# Designing a minibinder for Schistosoma Tim17-A

Target, Schistosoma mitochondrial import inner membrane translocase subunit Tim17-A (possibly one domain): MDDTVGPAAYVLFDELYTKEKVFRSIITSNKTLNIRLLGRFSAFKADSNLVELLSPFQGGAIPCVIVNVKYLTENQKQCFSSQTANERLIQFIGELSISDDKKHYHLTAFSFTFMDGVSLDLYRTVTKITRSYIAYLPSL

Starting binder, 81 residues: DRLEELKKLLKERREIVKKKLAEKGKDPKLEKQLKALDILIKIVDLIMAGNPDNAMKFISDYEEYAEVAEQILEKIEKENQ

Here is the predicted structure of the unmutated complex.
Amino acid sequence: MDDTVGPAAYVLFDELYTKEKVFRSIITSNKTLNIRLLGRFSAFKADSNLVELLSPFQGGAIPCVIVNVKYLTENQKQCFSSQTANERLIQFIGELSISDDKKHYHLTAFSFTFMDGVSLDLYRTVTKITRSYIAYLPSL
Amino acid sequence: DRLEELKKLLKERREIVKKKLAEKGKDPKLEKQLKALDILIKIVDLIMAGNPDNAMKFISDYEEYAEVAEQILEKIEKENQ
Repeated sequence: MDDTVGPAAYVLFDELYTKEKVFRSIITSNKTLNIRLLGRFSAFKADSNLVELLSPFQGGAIPCVIVNVKYLTENQKQCFSSQTANERLIQFIGELSISDDKKHYHLTAFSFTFMDGVSLDLYRTVTKITRSYIAYLPSL
Repeated sequence: DRLEELKKLLKERREIVKKKLAEKGKDPKLEKQLKALDILIKIVDLIMAGNPDNAMKFISDYEEYAEVAEQILEKIEKENQ
């Protein structure tokens, strides 16, 4: 049993790329990195159990994150096959990794929550409060 | 402990805004600041109770206060360097 029981860190989608060196360093150090990531649902490839997750924030060409949902139940996965899932805000909790070709972040999901109606500005603010006063990540 | 300090600072600022509002009477900017302070205090309480996900859901109805709330937090951070 590995030591993966720690709390999942709140990570803003754009930080994966503005602080990329930090995230890549943690991942390559063989530490388990569990995160909470808010994104916008884009696509579900049911045959491969992959969800394409886009940045919820406006601006820039921010790469997508590939979410592996193989550990979710079939009832949970049905949420992604509905046409009503398109472009909805969703928070995944999972283990962050890098694809074999080193071009994309992958997230192996343990759970998710639709976050309809959430204010993106307040989500960013609450994330900063949480991390400023509860240290989930190594020093930045 | 650091969340307790943030809560204390937010409450102190709320009292300052309440006093200014009483002196000026109706002031939409001060009223918005007062509401934003109430929202921030509740967010801190939810995080302290171990419910940061519930804090995230709580803010879904309060997008119009987001900018003011961020400005308040920036002022507190600058004043407490």

The target site spans a loop around Met115 to Ser119, the helix from Leu120 to Tyr133, and neighbors including Tyr10, Arg36 and Gln91. All structures and outcomes here are model predictions, and experiments might disagree.

Each candidate mutates the template, the best binder so far. The first template is the starting design, which the model cannot place reliably on the target.

## Candidate 1: glutamate 63 to tyrosine

Glu63, in binder helix 4, has no dependable contacts yet. What does an aromatic ring do here?

Prediction: The candidate underperforms in silico. Its placement remains uncertain, so contacts cannot explain why.

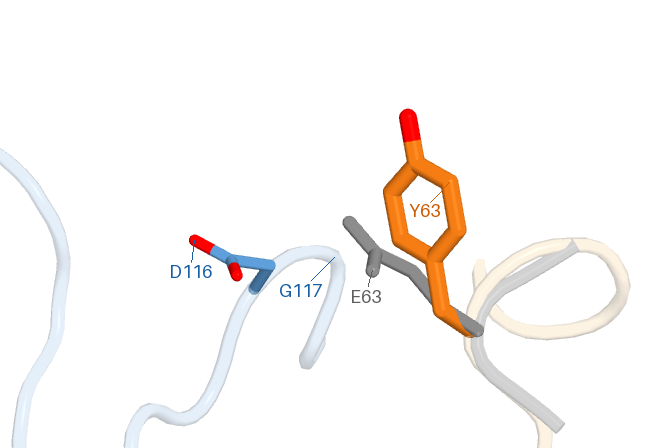
Glutamate 63 to tyrosine near target Asp116 and Gly117, with the old binder overlaid on the new pose (old side chain gray, new orange, target blue). In every panel, a dashed line is a polar contact in that particular model; the description keeps to bonds found in a majority of the models.

## Candidate 2: methionine 56 to isoleucine

Met56, in helix 3, also lacks established partners. Does a branched side chain matter?

Prediction: The mutation looks harmless, but the binder still finds no definite position.

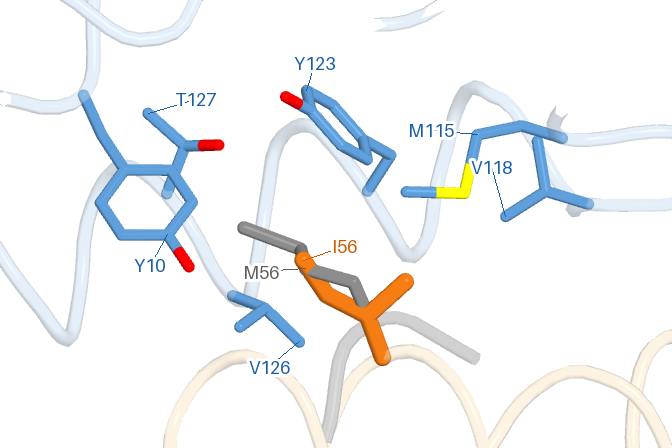
Methionine 56 to isoleucine near target Tyr10, Met115, Tyr123 and Val126.

## Candidate 3: isoleucine 59 to threonine

Ile59 lies in helix 3 of the same unplaced binder. What follows from introducing a hydroxyl?

Prediction: Predicted binding is greatly improved, and this becomes the template. The binder now docks convincingly, with Thr59 hydrogen-bonding to the target's Ser119 backbone and resting against Leu122. Threonine probably suits this spot by offering both a polar group and a methyl.

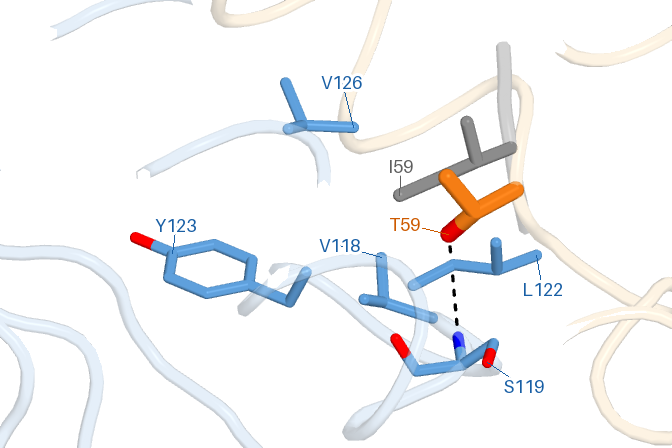
Isoleucine 59 to threonine near target Ser119 and Leu122.

## Candidate 4: threonine 59 to leucine

Thr59 engages target Ser119 and Leu122. How does a larger, nonpolar residue compare?

Prediction: It comes out far behind, with no reliable docking. Leucine's side chain cannot hydrogen-bond, a likely cause.

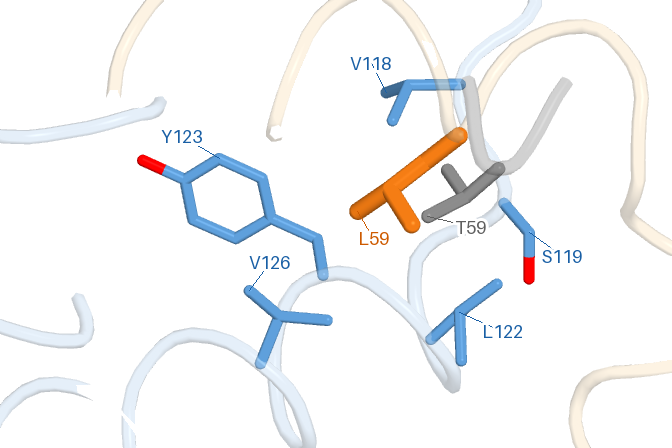
Threonine 59 to leucine near target Ser119 and Leu122.

## Candidate 5: leucine 6 to glutamate

Leu6, in helix 1, leans on target Ile129. What happens with a charge here?

Prediction: Predicted binding is reduced. Glu6 keeps no steady contact, and binder Glu70 loses its hydrogen bond to target Thr125. A carboxylate is presumably a poor partner for hydrophobic Ile129.

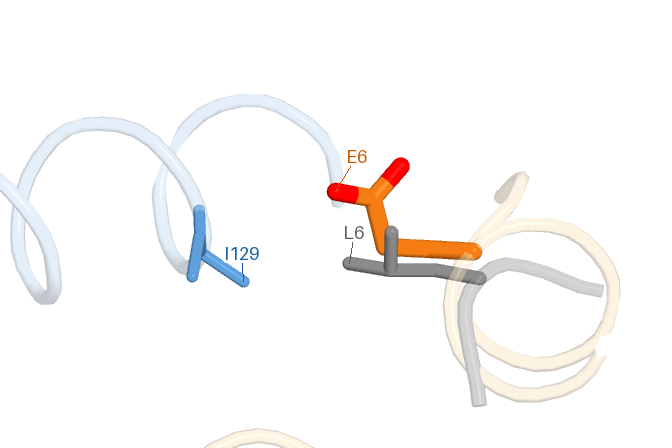
Leucine 6 to glutamate near target Ile129.

## Candidate 6: isoleucine 43 to methionine, isoleucine 47 to leucine

In helix 2, Ile43 touches target Val126 and Ile47 touches Ile129. Does reshaping this pair matter?

Prediction: The pair underperforms in silico. Both contacts persist and Leu47 also reaches Val126. Binder Leu6 gains target Tyr133 and Pro52 hydrogen-bonds to Tyr10, while Met56 loses Thr127. These mixed shifts offer no clear explanation, and neither mutation is tested alone.

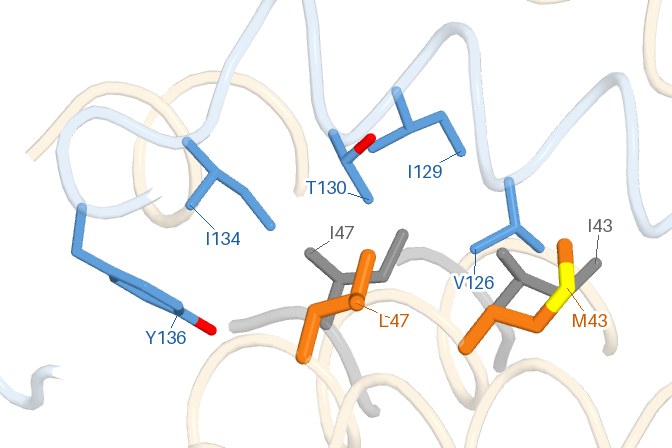
Isoleucine 43 to methionine and isoleucine 47 to leucine near target Val126, Ile129 and Thr130.

## Candidate 7: serine 60 to lysine

Ser60, in a binder loop, hydrogen-bonds to the backbone of target Gly117. How does a long, basic residue fare?

Prediction: Lysine outperforms serine in silico and joins the template. It lies against Gly117 without that hydrogen bond, and binder Leu6 gains contact with target Tyr133. The longer chain may cover the target loop better.

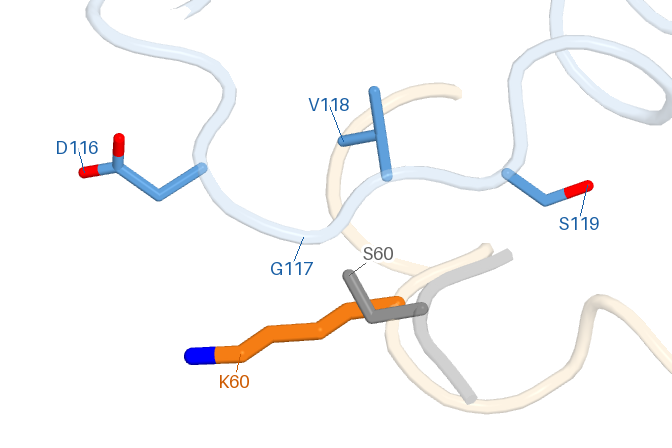
Serine 60 to lysine near target Asp116 and Gly117.

## Candidate 8: lysine 60 to glycine

Lys60 rests on target Gly117. What if its side chain is removed?

Prediction: The mutation is predicted to be harmful. Gly60 only grazes the target loop, and binder Asp53 gives up its salt bridge to Arg36 while gaining contact with Met115. Lost coverage and added flexibility could both contribute.

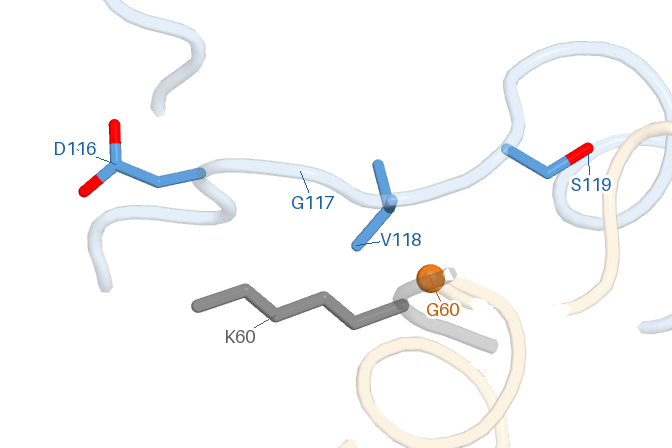
Lysine 60 to glycine near target Gly117, Val118 and Ser119.

## Candidate 9: arginine 2 to lysine

Arg2, in helix 1, hydrogen-bonds to the target's Ser132 backbone and touches Tyr133. Are the two basic residues interchangeable?

Prediction: Predicted binding is essentially unchanged, and the template stays. Lys2 merely brushes Ser132, suggesting that arginine's contacts contribute little.

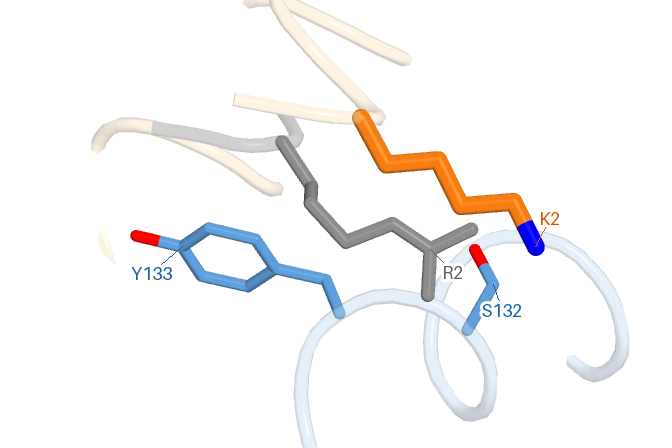
Arginine 2 to lysine near target Ser132 and Tyr133.

## Candidate 10: lysine 57 to asparagine

Lys57, in helix 3, lies against target Met115. What does a shorter, neutral residue do?

Prediction: It comes out behind. Asn57 hardly reaches Met115, binder Met56 loses that partner too, and Arg2 loses its bond to Ser132. Binder Lys60 gains a hydrogen bond to the target's Asp116 backbone and contact with Val118, apparently without compensating. Lysine's hydrocarbon stem probably suits Met115 better.

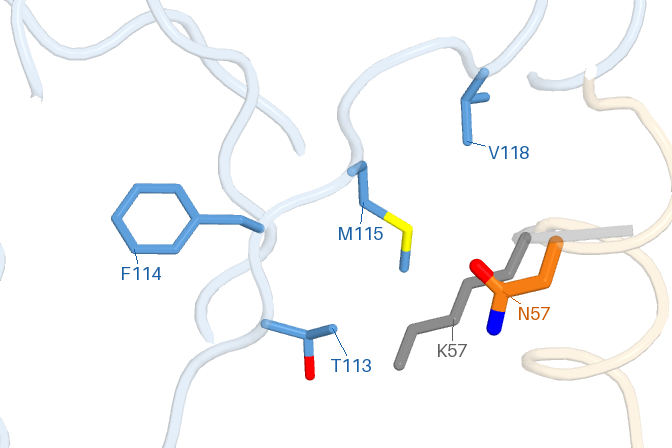
Lysine 57 to asparagine near target Met115.

## Candidate 11: threonine 59 to isoleucine

Thr59 still meets target Ser119 and Leu122. With Lys60 present, how does the original residue perform?

Prediction: Predicted binding is sharply reduced, and placement becomes uncertain again. Isoleucine branches like threonine but is larger and has no hydroxyl, reinforcing the case for a small hydrogen-bonding residue.

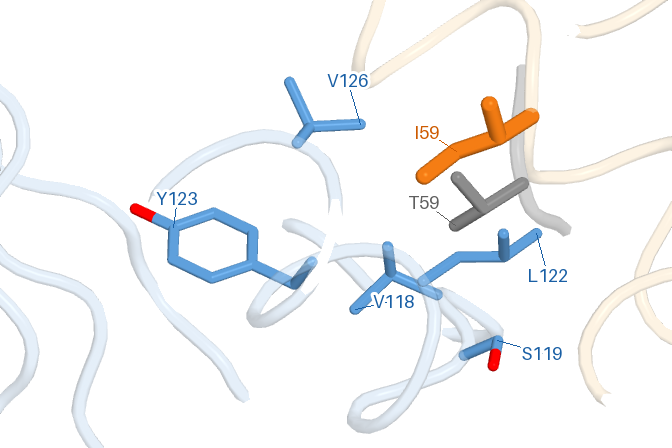
Threonine 59 to isoleucine near target Ser119 and Leu122.

## Candidate 12: leucine 73 to methionine

Leu73, in helix 4, contacts target Ile129. Does an unbranched chain make a difference?

Prediction: The mutation is predicted to be harmless but is not kept. Met73 retains the contact, so either hydrophobic shape seems adequate.

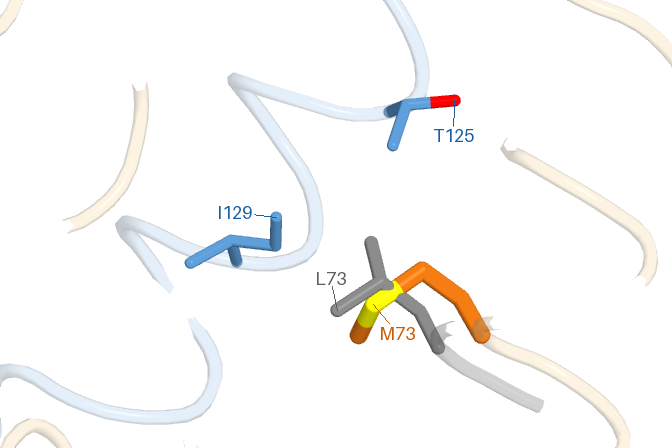
Leucine 73 to methionine near target Thr125 and Ile129.

## Candidate 13: tyrosine 62 to methionine

Tyr62, in a binder loop, skims target Leu122. What does replacing its ring do?

Prediction: The candidate finishes about level, leaving the template as it is. Met62 only skims Ser119 and Leu122, consistent with a peripheral position.

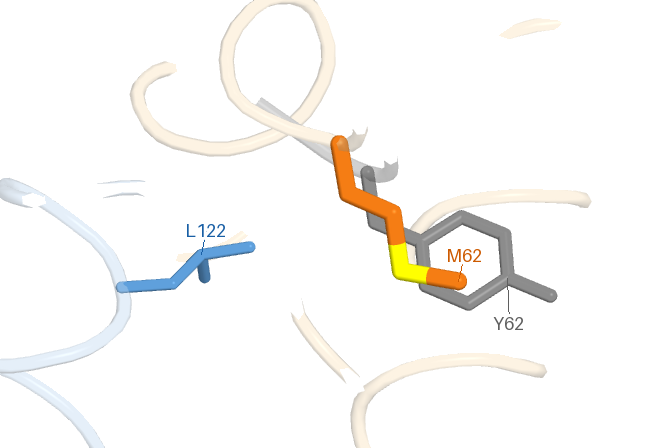
Tyrosine 62 to methionine near target Leu122.

## Candidate 14: isoleucine 43 to tryptophan

Ile43 sits against target Val126. What is the effect of a much larger hydrophobic surface?

Prediction: It underperforms badly in silico, and the binder loses its defined position. The bulky ring may crowd Val126 or disturb the binder's own helices.

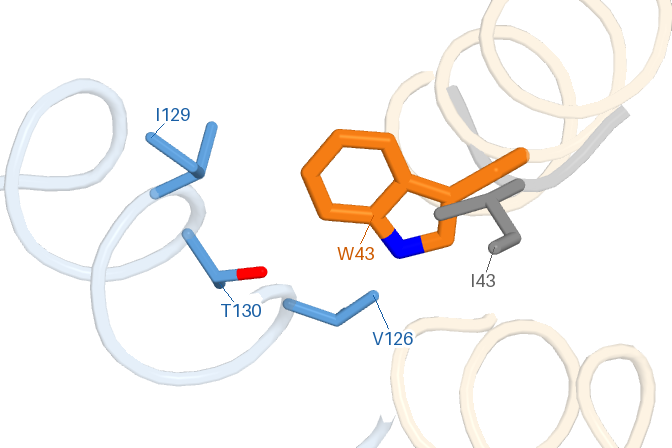
Isoleucine 43 to tryptophan near target Val126, Ile129 and Thr130.

## Candidate 15: glycine 50 to aspartate, glutamate 63 to serine

Loop residue Gly50 has no steady target partner. Glu63 hydrogen-bonds to target Ser119 and touches Asp121, despite their matching negative charges. How does moving the binder's charge play out?

Prediction: The pair comes out behind. Asp50 finds no partner, Ser63 touches Ser119 without the hydrogen bond, and binder Pro52 gains target Thr130. Losing that bond may outweigh the relieved repulsion, or the loop may need glycine's flexibility; the effects cannot be separated.

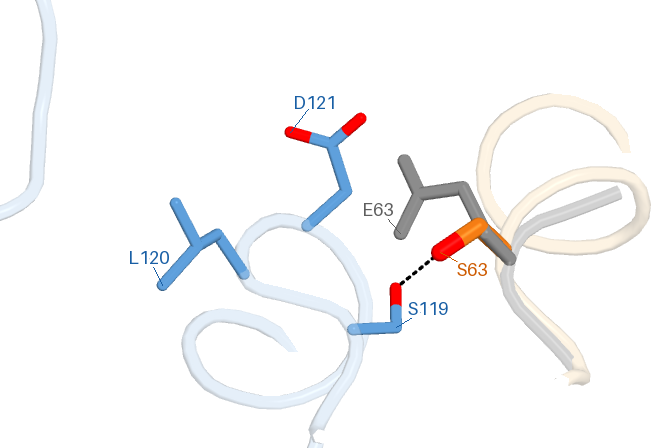
Glutamate 63 to serine near target Ser119, Leu120 and Asp121.

## Candidate 16: methionine 56 to isoleucine, tyrosine 62 to glutamine

Met56 nestles among target Tyr10, Met115, Tyr123, Val126 and Thr127, while Tyr62 skims Leu122. What do these mutations do together?

Prediction: The pair outperforms the template in silico and is kept. Ile56 retains those partners except Thr127, and Gln62 stays peripheral. Binder Pro52, Asp53 and Ala55 gain packing against target Thr130, Tyr10 and Val126, respectively, suggesting that helix 3 sits more snugly. Neither mutation earns sole credit, since Ile56 was tried alone only in a binder without reliable docking.

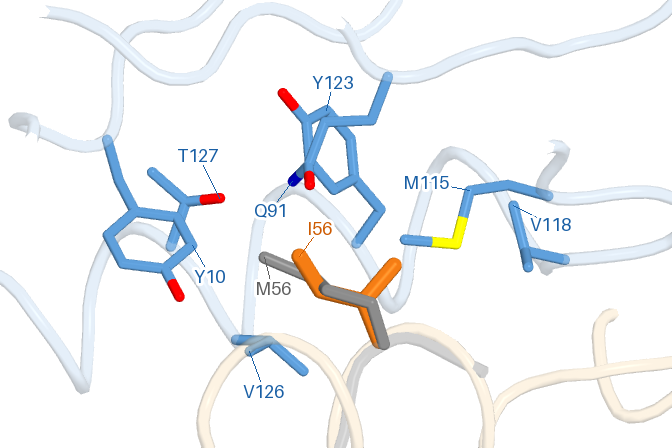
Methionine 56 to isoleucine near target Tyr10, Met115, Tyr123 and Val126.

## The final design

Candidate 16 is the best overall, carrying Ile56, Thr59, Lys60 and Gln62. It comes out far ahead of the start in the prediction, with a confidently modelled interface.

Final sequence: DRLEELKKLLKERREIVKKKLAEKGKDPKLEKQLKALDILIKIVDLIMAGNPDNAIKFTKDQEEYAEVAEQILEKIEKENQ

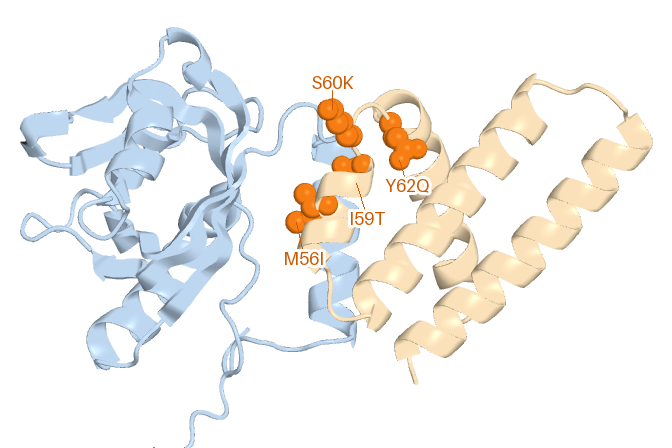
The final complex, with the target pale blue, the binder pale orange and mutated side chains as orange spheres.

## What this target wants

Above all, the predictions favor threonine at binder position 59, hydrogen-bonding to the target's Ser119 backbone beside Leu122. Nearby, they favor long side chains at 57 and 60, where lysines cover target Met115 and Gly117.

Hydrophobic contacts carry much of the remaining modelled interface: binder Ile56 among target Tyr10, Met115, Tyr123 and Val126, Ile43 against Val126, and Leu6 and Ile47 against Ile129. Polar support comes from binder Asp53, which bonds to target Tyr10, Gln91 and Arg36, from Glu63 at Ser119, and from Asp61's backbone at Gly117, although these roles are not tested in isolation. Binder positions 2, 62 and 73 tolerate the single substitutions tried.

The predictions argue against leucine or isoleucine at 59, tryptophan at 43, glutamate at 6, and shortening 57 to asparagine or 60 to glycine.